# A minibinder on the helices and strand of a bacteriophage CII protein

The surface covered by the binder consisted of a helix rich in aromatic and aliphatic side chains, a short neighbouring strand and adjoining loops. It belonged to the bacteriophage CII protein from Thorsellia, or possibly one domain of it. All structures and binding outcomes here are computational predictions, and none came from an assay.

Target sequence: MQNANTRKTKLNNTTNLLLNRAHSSIRQNTQTQVAKNLGVADSTVLRRTEKFKEVFEVLAALGINNFVFEGERVLEESEYRILLTYAVNWLNLQKESTESTAIDPVQKLSAFPN

Starting binder: SDDDENEGKVRGKFDGDTVTLTIEYKGKTYVMELKFEDGKVRSVSIRLEDEDVIYVASSIDLSDYEDYDLTFKVN

Structure prediction before any mutation:
Amino acid sequence: MQNANTRKTKLNNTTNLLLNRAHSSIRQNTQTQVAKNLGVADSTVLRRTEKFKEVFEVLAALGINNFVFEGERVLEESEYRILLTYAVNWLNLQKESTESTAIDPVQKLSAFPN
Amino acid sequence: SDDDENEGKVRGKFDGDTVTLTIEYKGKTYVMELKFEDGKVRSVSIRLEDEDVIYVASSIDLSDYEDYDLTFKVN
């Protein structure tokens, strides 16, 4: 069961994800290089990126969940959550096992609780 | 009775504000990096160990997971 607050929160989270992904890519490539690729001034790129939030809100409302850049592949959400569960379980074991300071040993964990 | 098909082998280490995990699961070996800021996970990256393949999740929602404090990290 969803309500308007839950849908708005999910929409905002997706929009912020898209913004973070786009700005991180610009930072990695540099604004100047993006401008050169587009054949425009640096200030034009800046002005266009200031419109990202309103554009990405529409994209998120249309059901776009993430960008896929060159060299990336999509991981199914269920498999992603399974890997996150392994990570959380491993972290919890390190927290409980303070006497065992070696975190290099291979640990056999289940992604599903009993 | 025997091994659960959903079982995985996990190896990890702390490296500053980053936790790096190697996860063997269903015939694949994933390398996952969790970067922390102010005790919260700020980013998650996943790749295959033996390939230049970077995975992107369809969404990132960490609300179901607890905050983690790196002060307990082990060298």

Each step altered the reference, meaning the best design so far. Changed residues were always the binder's, and their contact partners the target's.

## Step 1: V10F, I54W, S59H

It would seem that V10F, I54W and S59H left predicted affinity about where it was. On the first strand, Phe10 kept valine's packing against the target's Tyr86 and Trp90 but lost Gln107 and Leu109. Trp54 retained its backbone hydrogen bond to Arg73, and His59 packed against Glu77.

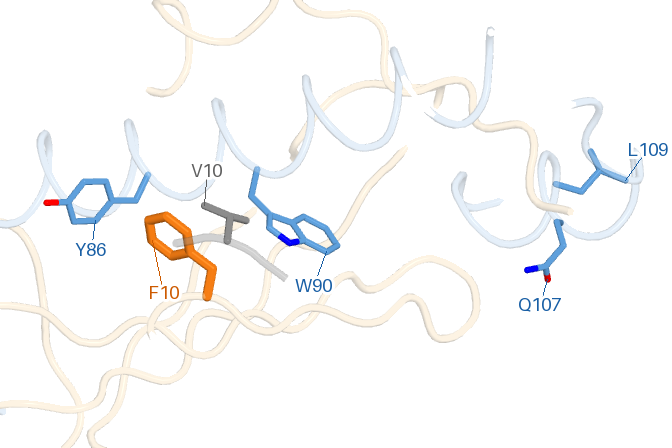
V10F near the target's Tyr86, Trp90, Gln107 and Leu109, with the old side chain gray, the new one orange and target residues blue. Only one of the repeated predictions is pictured each time, with dashes for its possible hydrogen bonds; some don't hold up in repeat predictions, and the text doesn't count them.

## Step 2: L62F, Y65F, F72P

Introducing L62F, Y65F and F72P left modelled binding essentially intact. Among these loop residues, Phe62 traded Leu84 for Asn13, and Pro72 gave up Gln94 and Lys95. Lacking a hydroxyl, Phe65 lost the hydrogen bond to Arg81's backbone but added packing on Leu91, perhaps in compensation.

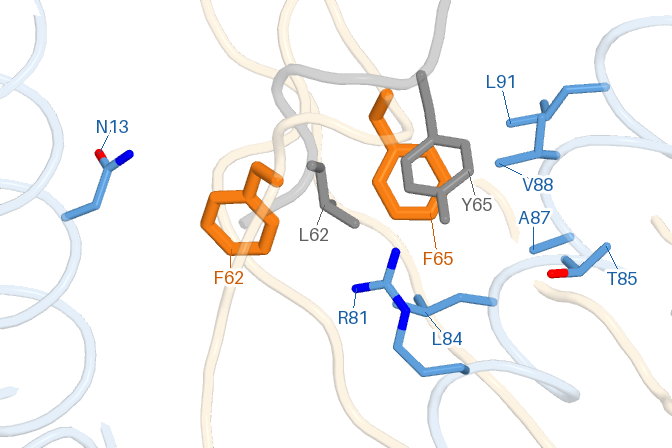
Y65F and L62F with the target's Asn13, Arg81, Leu84, Val88 and Leu91.

## Step 3: E7F, I23D, S59M

Due to E7F, I23D and S59M, the predicted interaction was severely undermined, and the binder could not be placed reliably. Glu7 had formed a salt bridge with Lys108, while Ile23, on the second strand, had rested on Leu83 and Tyr86. Burying a carboxylate against such nonpolar partners is costly, making Asp23 the likeliest cause.

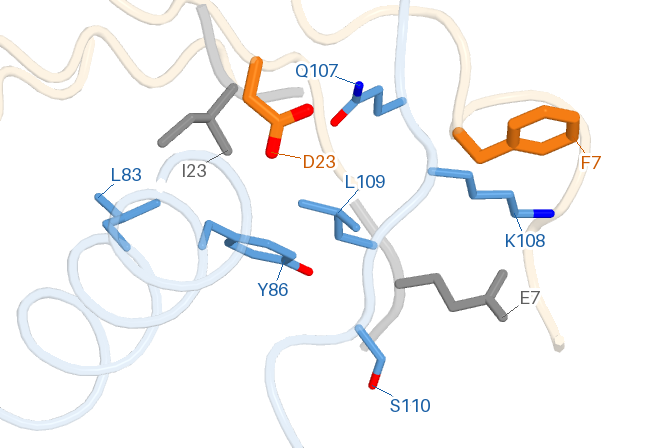
E7F and I23D laid onto the reference pose, near the target's Leu83, Tyr86 and Lys108.

## Step 4: Y30F, A57V, Y65E

Under Y30F, A57V and Y65E, the computed interface became neither much stronger nor weaker, although the binder shifted. Phe30 lost the hydrogen bond to Glu79 but stayed on Leu83, suggesting that the hydroxyl was dispensable. Val57 only grazed alanine's partners, Asn66 and Tyr80, and Glu65 made no lasting contact.

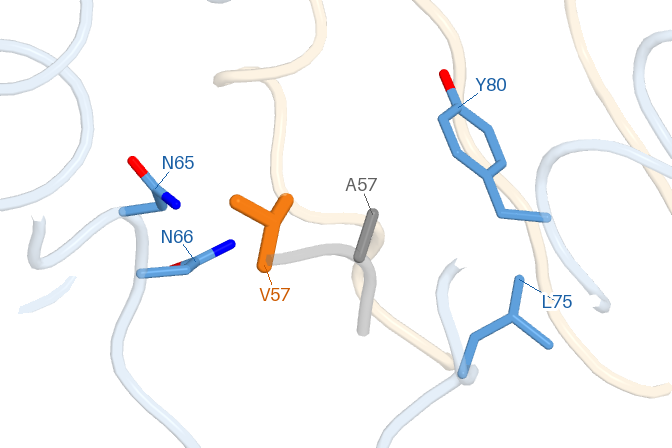
A57V with the target's Asn65, Asn66, Leu75 and Tyr80.

## Step 5: D4Y, E7A, V53R

With D4Y, E7A and V53R, predicted binding held. Position 4 stayed clear of the target, and Ala7 surrendered the Lys108 salt bridge. Arg53, on the fifth strand, still packed against Arg73 despite their like charges, a repulsion that solvent may have softened.

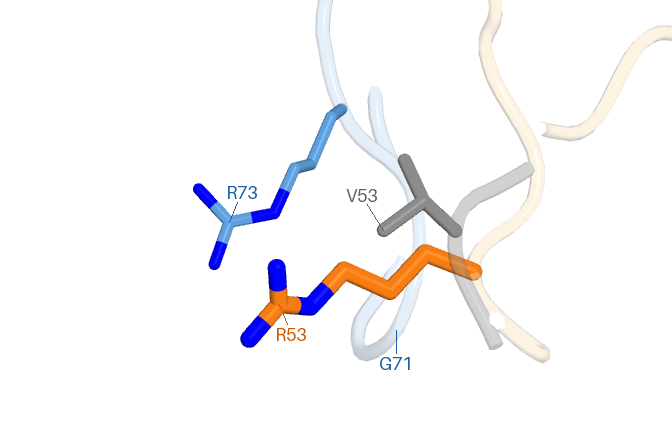
V53R beside the target's Gly71 and Arg73.

## Step 6: G8R, I54H, E66F

Seemingly, the G8R, I54H and E66F variant had higher predicted affinity, and it became the reference. Where the binder's Glu66 had made no stable contact, Phe66 reached from its loop onto Leu84, Val88 and Leu91. Covering this hydrophobic patch plausibly explained the gain, though no variant isolated it. Arg8 lost glycine's backbone bonds to Tyr86 and Leu109, while His54 kept the backbone bond to Arg73.

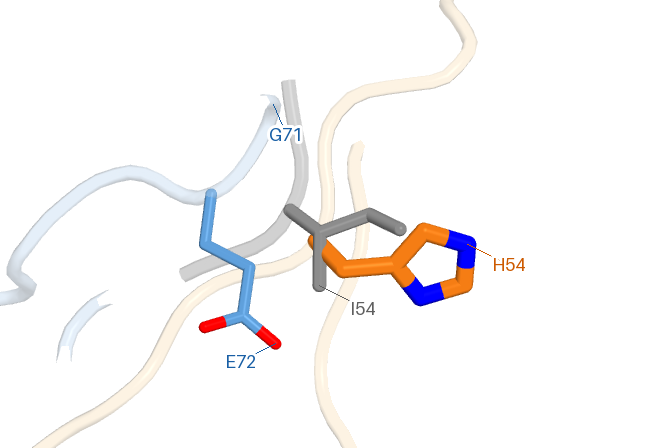
I54H beside the target's Gly71 and Glu72.

## Step 7: E7Y, A57V, I60G

It would seem that E7Y, A57V and I60G made little difference to computed affinity. Position 7 was disengaged before and after. Val57 added packing on Leu75, whereas Gly60 gave up isoleucine's contacts with Glu77, Tyr80 and Arg81, so gain and loss in this loop may have cancelled.

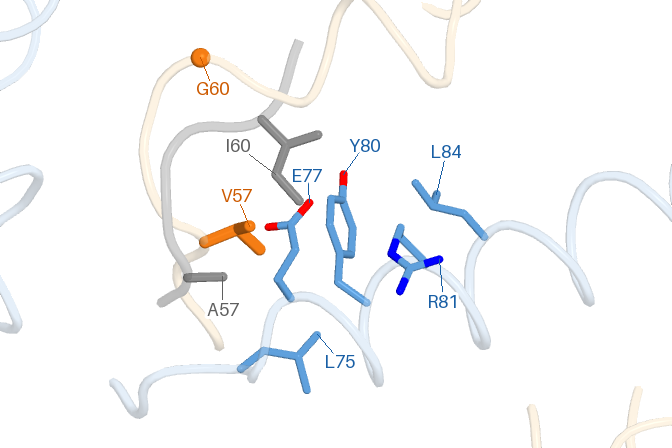
A57V and I60G with the target's Leu75, Glu77, Tyr80 and Arg81.

## Step 8: R8T, V44I, Y55Q

Introducing R8T, V44I and Y55Q left predicted binding much as before. Thr8 gained a hydrogen bond to Tyr86, but Ile44 only brushed Leu84, against which valine had packed. Gln55 kept Leu75 and lost Arg73, suggesting that this strand position did not require a ring.

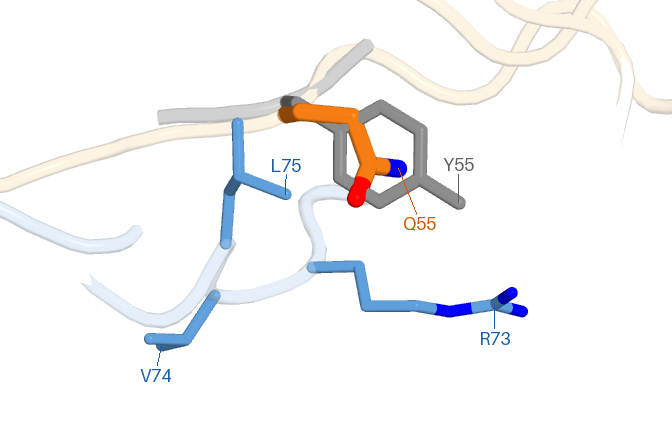
Y55Q with the target's Arg73, Val74 and Leu75.

## Step 9: Y25H, M32Y, A57H

Due to Y25H, M32Y and A57H, the modelled interaction was greatly weakened. The contacts did not explain this: His25 kept its packing and hydrogen-bonded to Glu79, Tyr32 added Tyr80 and Ala87, and His57 retained alanine's partners. Bulky Tyr32 may have crowded the interface, as the binder's Val44 and Ile46 lost Leu84 and Leu83, respectively.

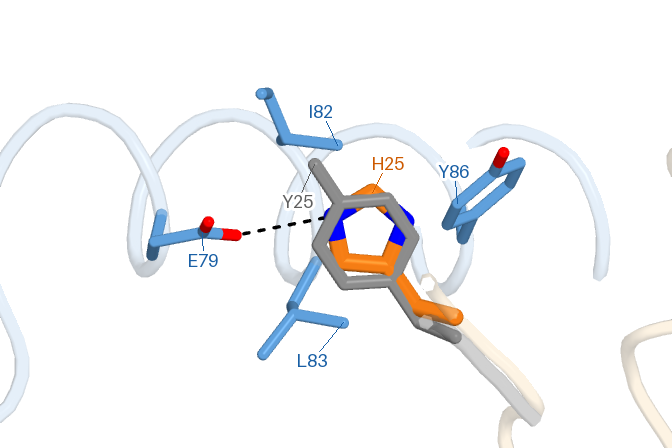
Y25H with the target's Glu79, Ile82, Leu83 and Tyr86.

## Step 10: K13E, Y55L, D69T

Under K13E, Y55L and D69T, the predicted interface became stronger, and all were carried forward. Leu55 packed on Arg73 and Leu75 as tyrosine had, while Glu13 and Thr69 hardly met the target. The binder's Met32 gained Ala87 and its Ala57 gained Leu75, hinting at closer seating, but no single change could be credited.

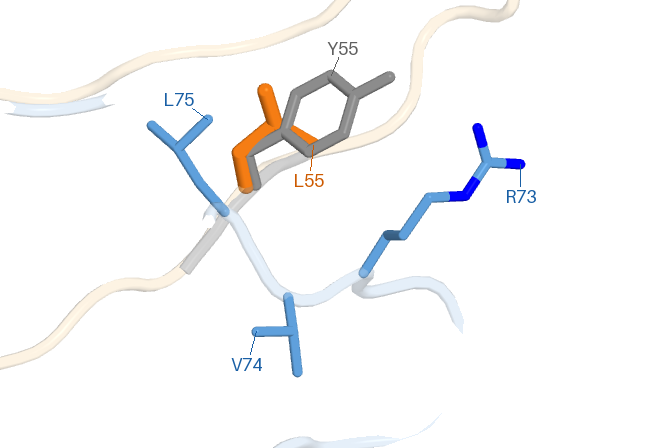
Y55L with the target's Arg73, Val74 and Leu75.

## Step 11: V10I, S58T, F66Y

With V10I, S58T and F66Y, computed binding worsened and the binder moved. Ile10 kept valine's partners, but Thr58 lost serine's hydrogen bond to Glu77. Tyr66 left the patch of Leu84, Val88 and Leu91, which may have offered its hydroxyl no partner.

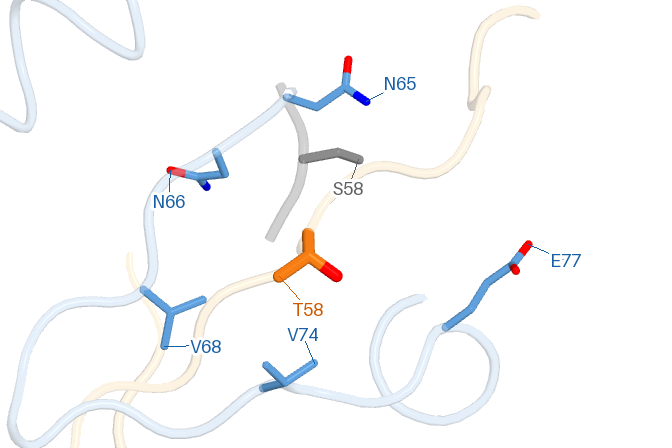
S58T with the target's Asn65, Asn66, Val68, Val74 and Glu77.

## Step 12: L55F, S58K, I60V

Seemingly, the L55F, S58K and I60V variant had lower predicted affinity than the reference. Phe55 preserved leucine's contacts and Lys58 formed a salt bridge with Glu77. These apparently did not offset the losses: the shorter Val60 missed Glu77 and Leu84, and the binder's Glu51 lost its salt bridge with Arg73.

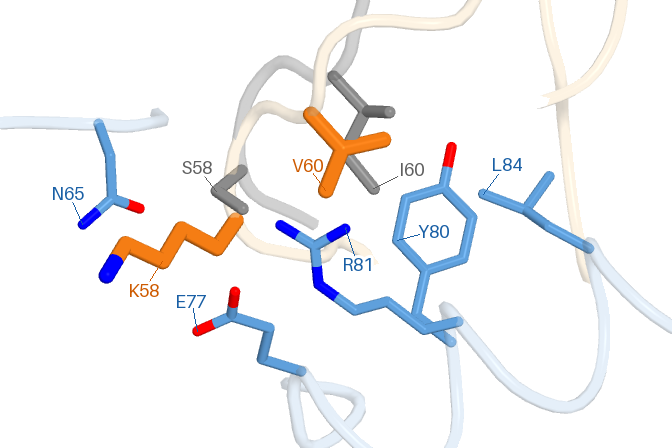
I60V and S58K with the target's Asn65, Glu77, Tyr80, Arg81 and Leu84.

## Step 13: V10W, Y65R, F72Y

It would seem that V10W, Y65R and F72Y lowered modelled affinity. Trp10 reached further, to Asn89 and Leu93, but Arg65 kept only Leu84, losing Arg81 and Val88, and Tyr72 left Lys95. The binder also shifted, so the larger ring may have cost packing elsewhere.

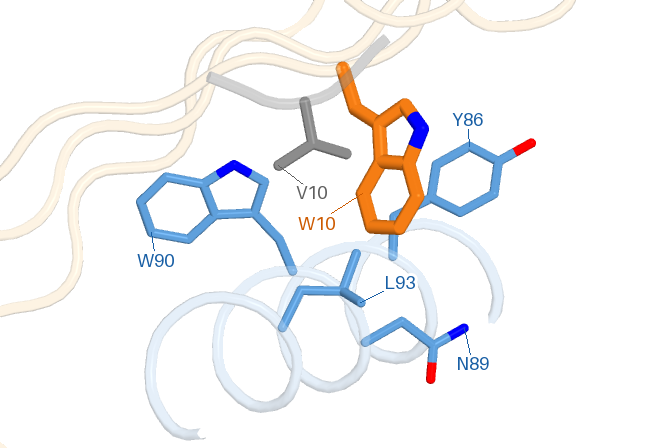
V10W with the target's Tyr86, Asn89, Trp90 and Leu93.

## Step 14: Y30D, L55I, F66L

Introducing Y30D, L55I and F66L sharply reduced predicted binding, leaving no dependable model of the complex. Tyr30, on the third strand, had covered Leu83, and aspartate would bring charge to that nonpolar site. This echoed I23D, although altered packing at positions 55 and 66 could also have contributed.

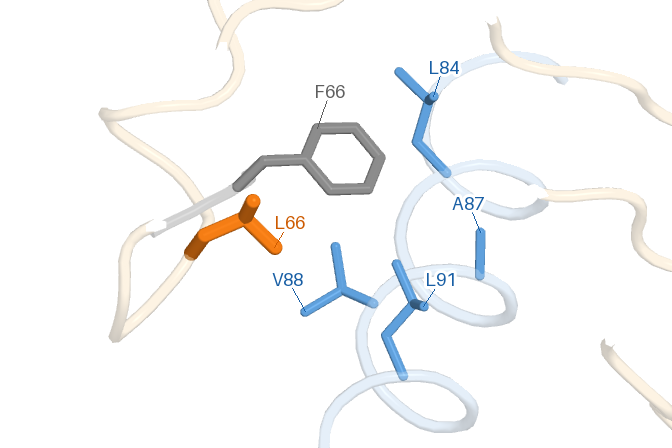
F66L laid onto the reference pose, near the target's Leu84, Ala87, Val88 and Leu91.

## Step 15: R11E, S58D, L70V

Due to R11E, S58D and L70V, the computed interaction was undermined. Positions 11 and 70 had been only marginally involved. Asp58 replaced serine's hydrogen bond to Glu77 with a nearby like charge, so repulsion was the probable cause.

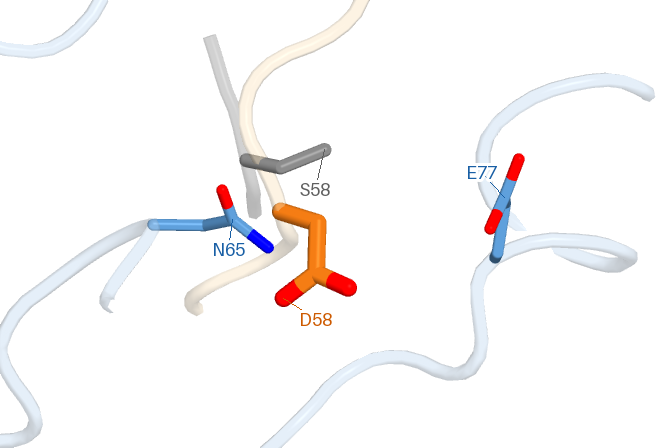
S58D with the target's Asn65 and Glu77.

## Step 16: L21F, V56D, S58M

Under L21F, V56D and S58M, the predicted interface became far weaker and the binder was displaced. Val56 had paired its backbone with Arg73 and Leu75. Asp56 lost those bonds and lay near the negative Glu72, for which a new salt bridge to Arg21 apparently could not compensate. Met58 lost the bond to Glu77, while Phe21 added Leu91.

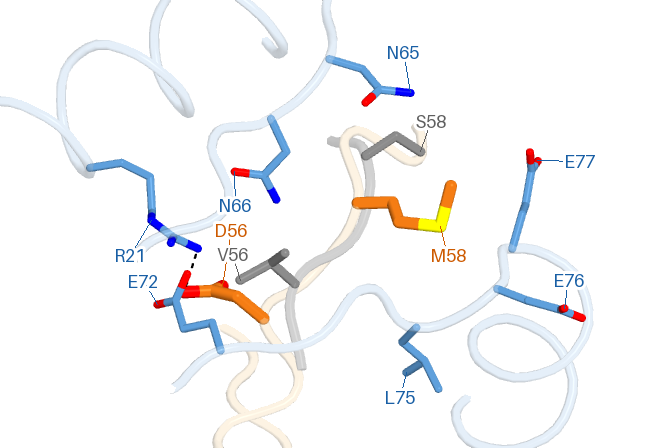
V56D and S58M with the target's Arg21, Glu72, Leu75 and Glu77.

## Step 17: R11V, V44M, F66Y

With R11V, V44M and F66Y, modelled binding declined. Val11 remained peripheral, and Met44, on the fourth strand, added Tyr80 to its contact with Leu84. Tyr66 again left the hydrophobic patch as the binder shifted, strengthening the suspicion that a hydroxyl did not suit that site.

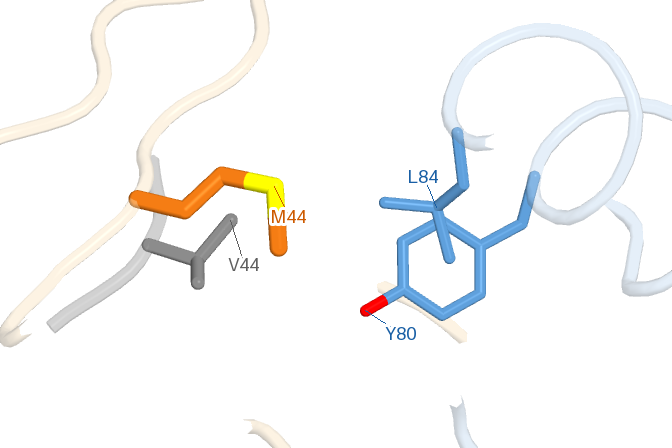
V44M with the target's Tyr80 and Leu84.

## Step 18: E49P, A57V, I60G

Seemingly, the E49P, A57V and I60G variant had higher predicted affinity, and it became the reference. Pro49, like the glutamate before it, stayed off the target. Val57 kept Asn66 and Tyr80, while Gly60 shed isoleucine's packing. As the binder resettled, its Val19 gained Trp90 and its Ser58 lost Glu77.

The contacts offered no clear explanation. A57V and I60G had been neutral alongside E7Y in step 7, so the benefit may have depended on proline stiffening its loop or on the changes from step 10.

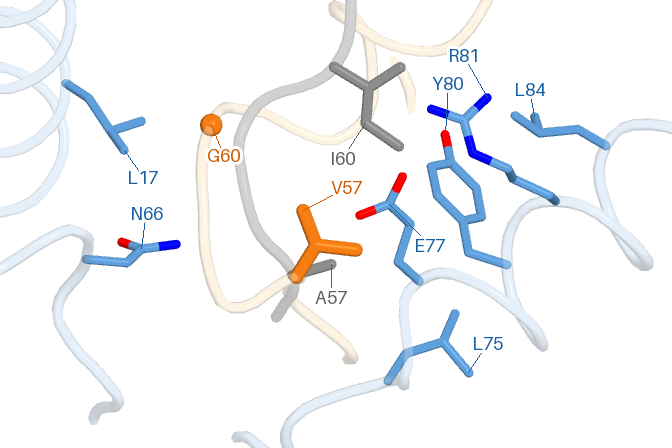
A57V and I60G with the target's Asn66, Leu75, Glu77, Tyr80, Arg81 and Leu84.

## The final design

The best design carried G8R, K13E, E49P, I54H, Y55L, A57V, I60G, E66F and D69T. It was predicted to bind far better than the starting binder, with a confidently modelled interface.

Final binder: SDDDENERKVRGEFDGDTVTLTIEYKGKTYVMELKFEDGKVRSVSIRLPDEDVHLVVSSGDLSDYFDYTLTFKVN

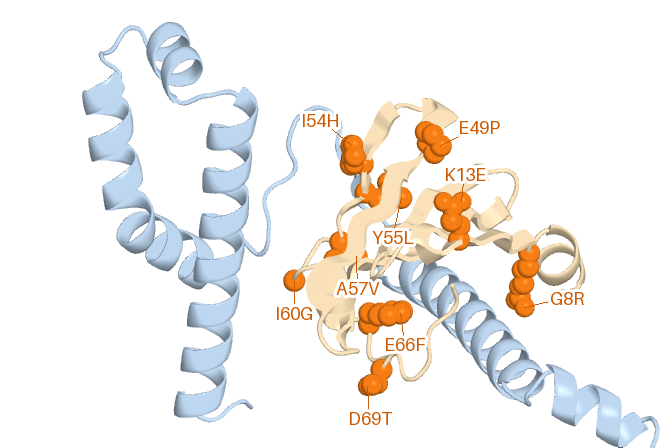
The final complex, with the target pale blue, the binder pale orange and side chains that differ from the start as orange spheres.

## What this target wants from a binder

The predictions favored hydrophobic cover along the target's helix from Tyr80 to Leu91. The binder's Val10, Phe14, Val19 and Leu21 gathered around Trp90, while Ile23, Tyr25, Tyr30 and Met32 covered the region of Leu83 and Tyr86. From the loops, Tyr65 met Tyr80 and Arg81, and Phe66 and Tyr68 lay over Val88. Phenylalanine was the preferred residue at position 66.

They also favored backbone pairing of binder positions 54 and 56 with the target's strand around Arg73, with leucine at 55 and valine at 56. Serine was preferred at 58, where every replacement accompanied weaker predicted binding, although its bond to Glu77 was ultimately dispensable.

The models argued against aspartate at binder positions 23, 30, 56 and 58, tyrosine at 66 and, less clearly, added bulk at 32. Because changes always came in groups, these preferences remain inferences.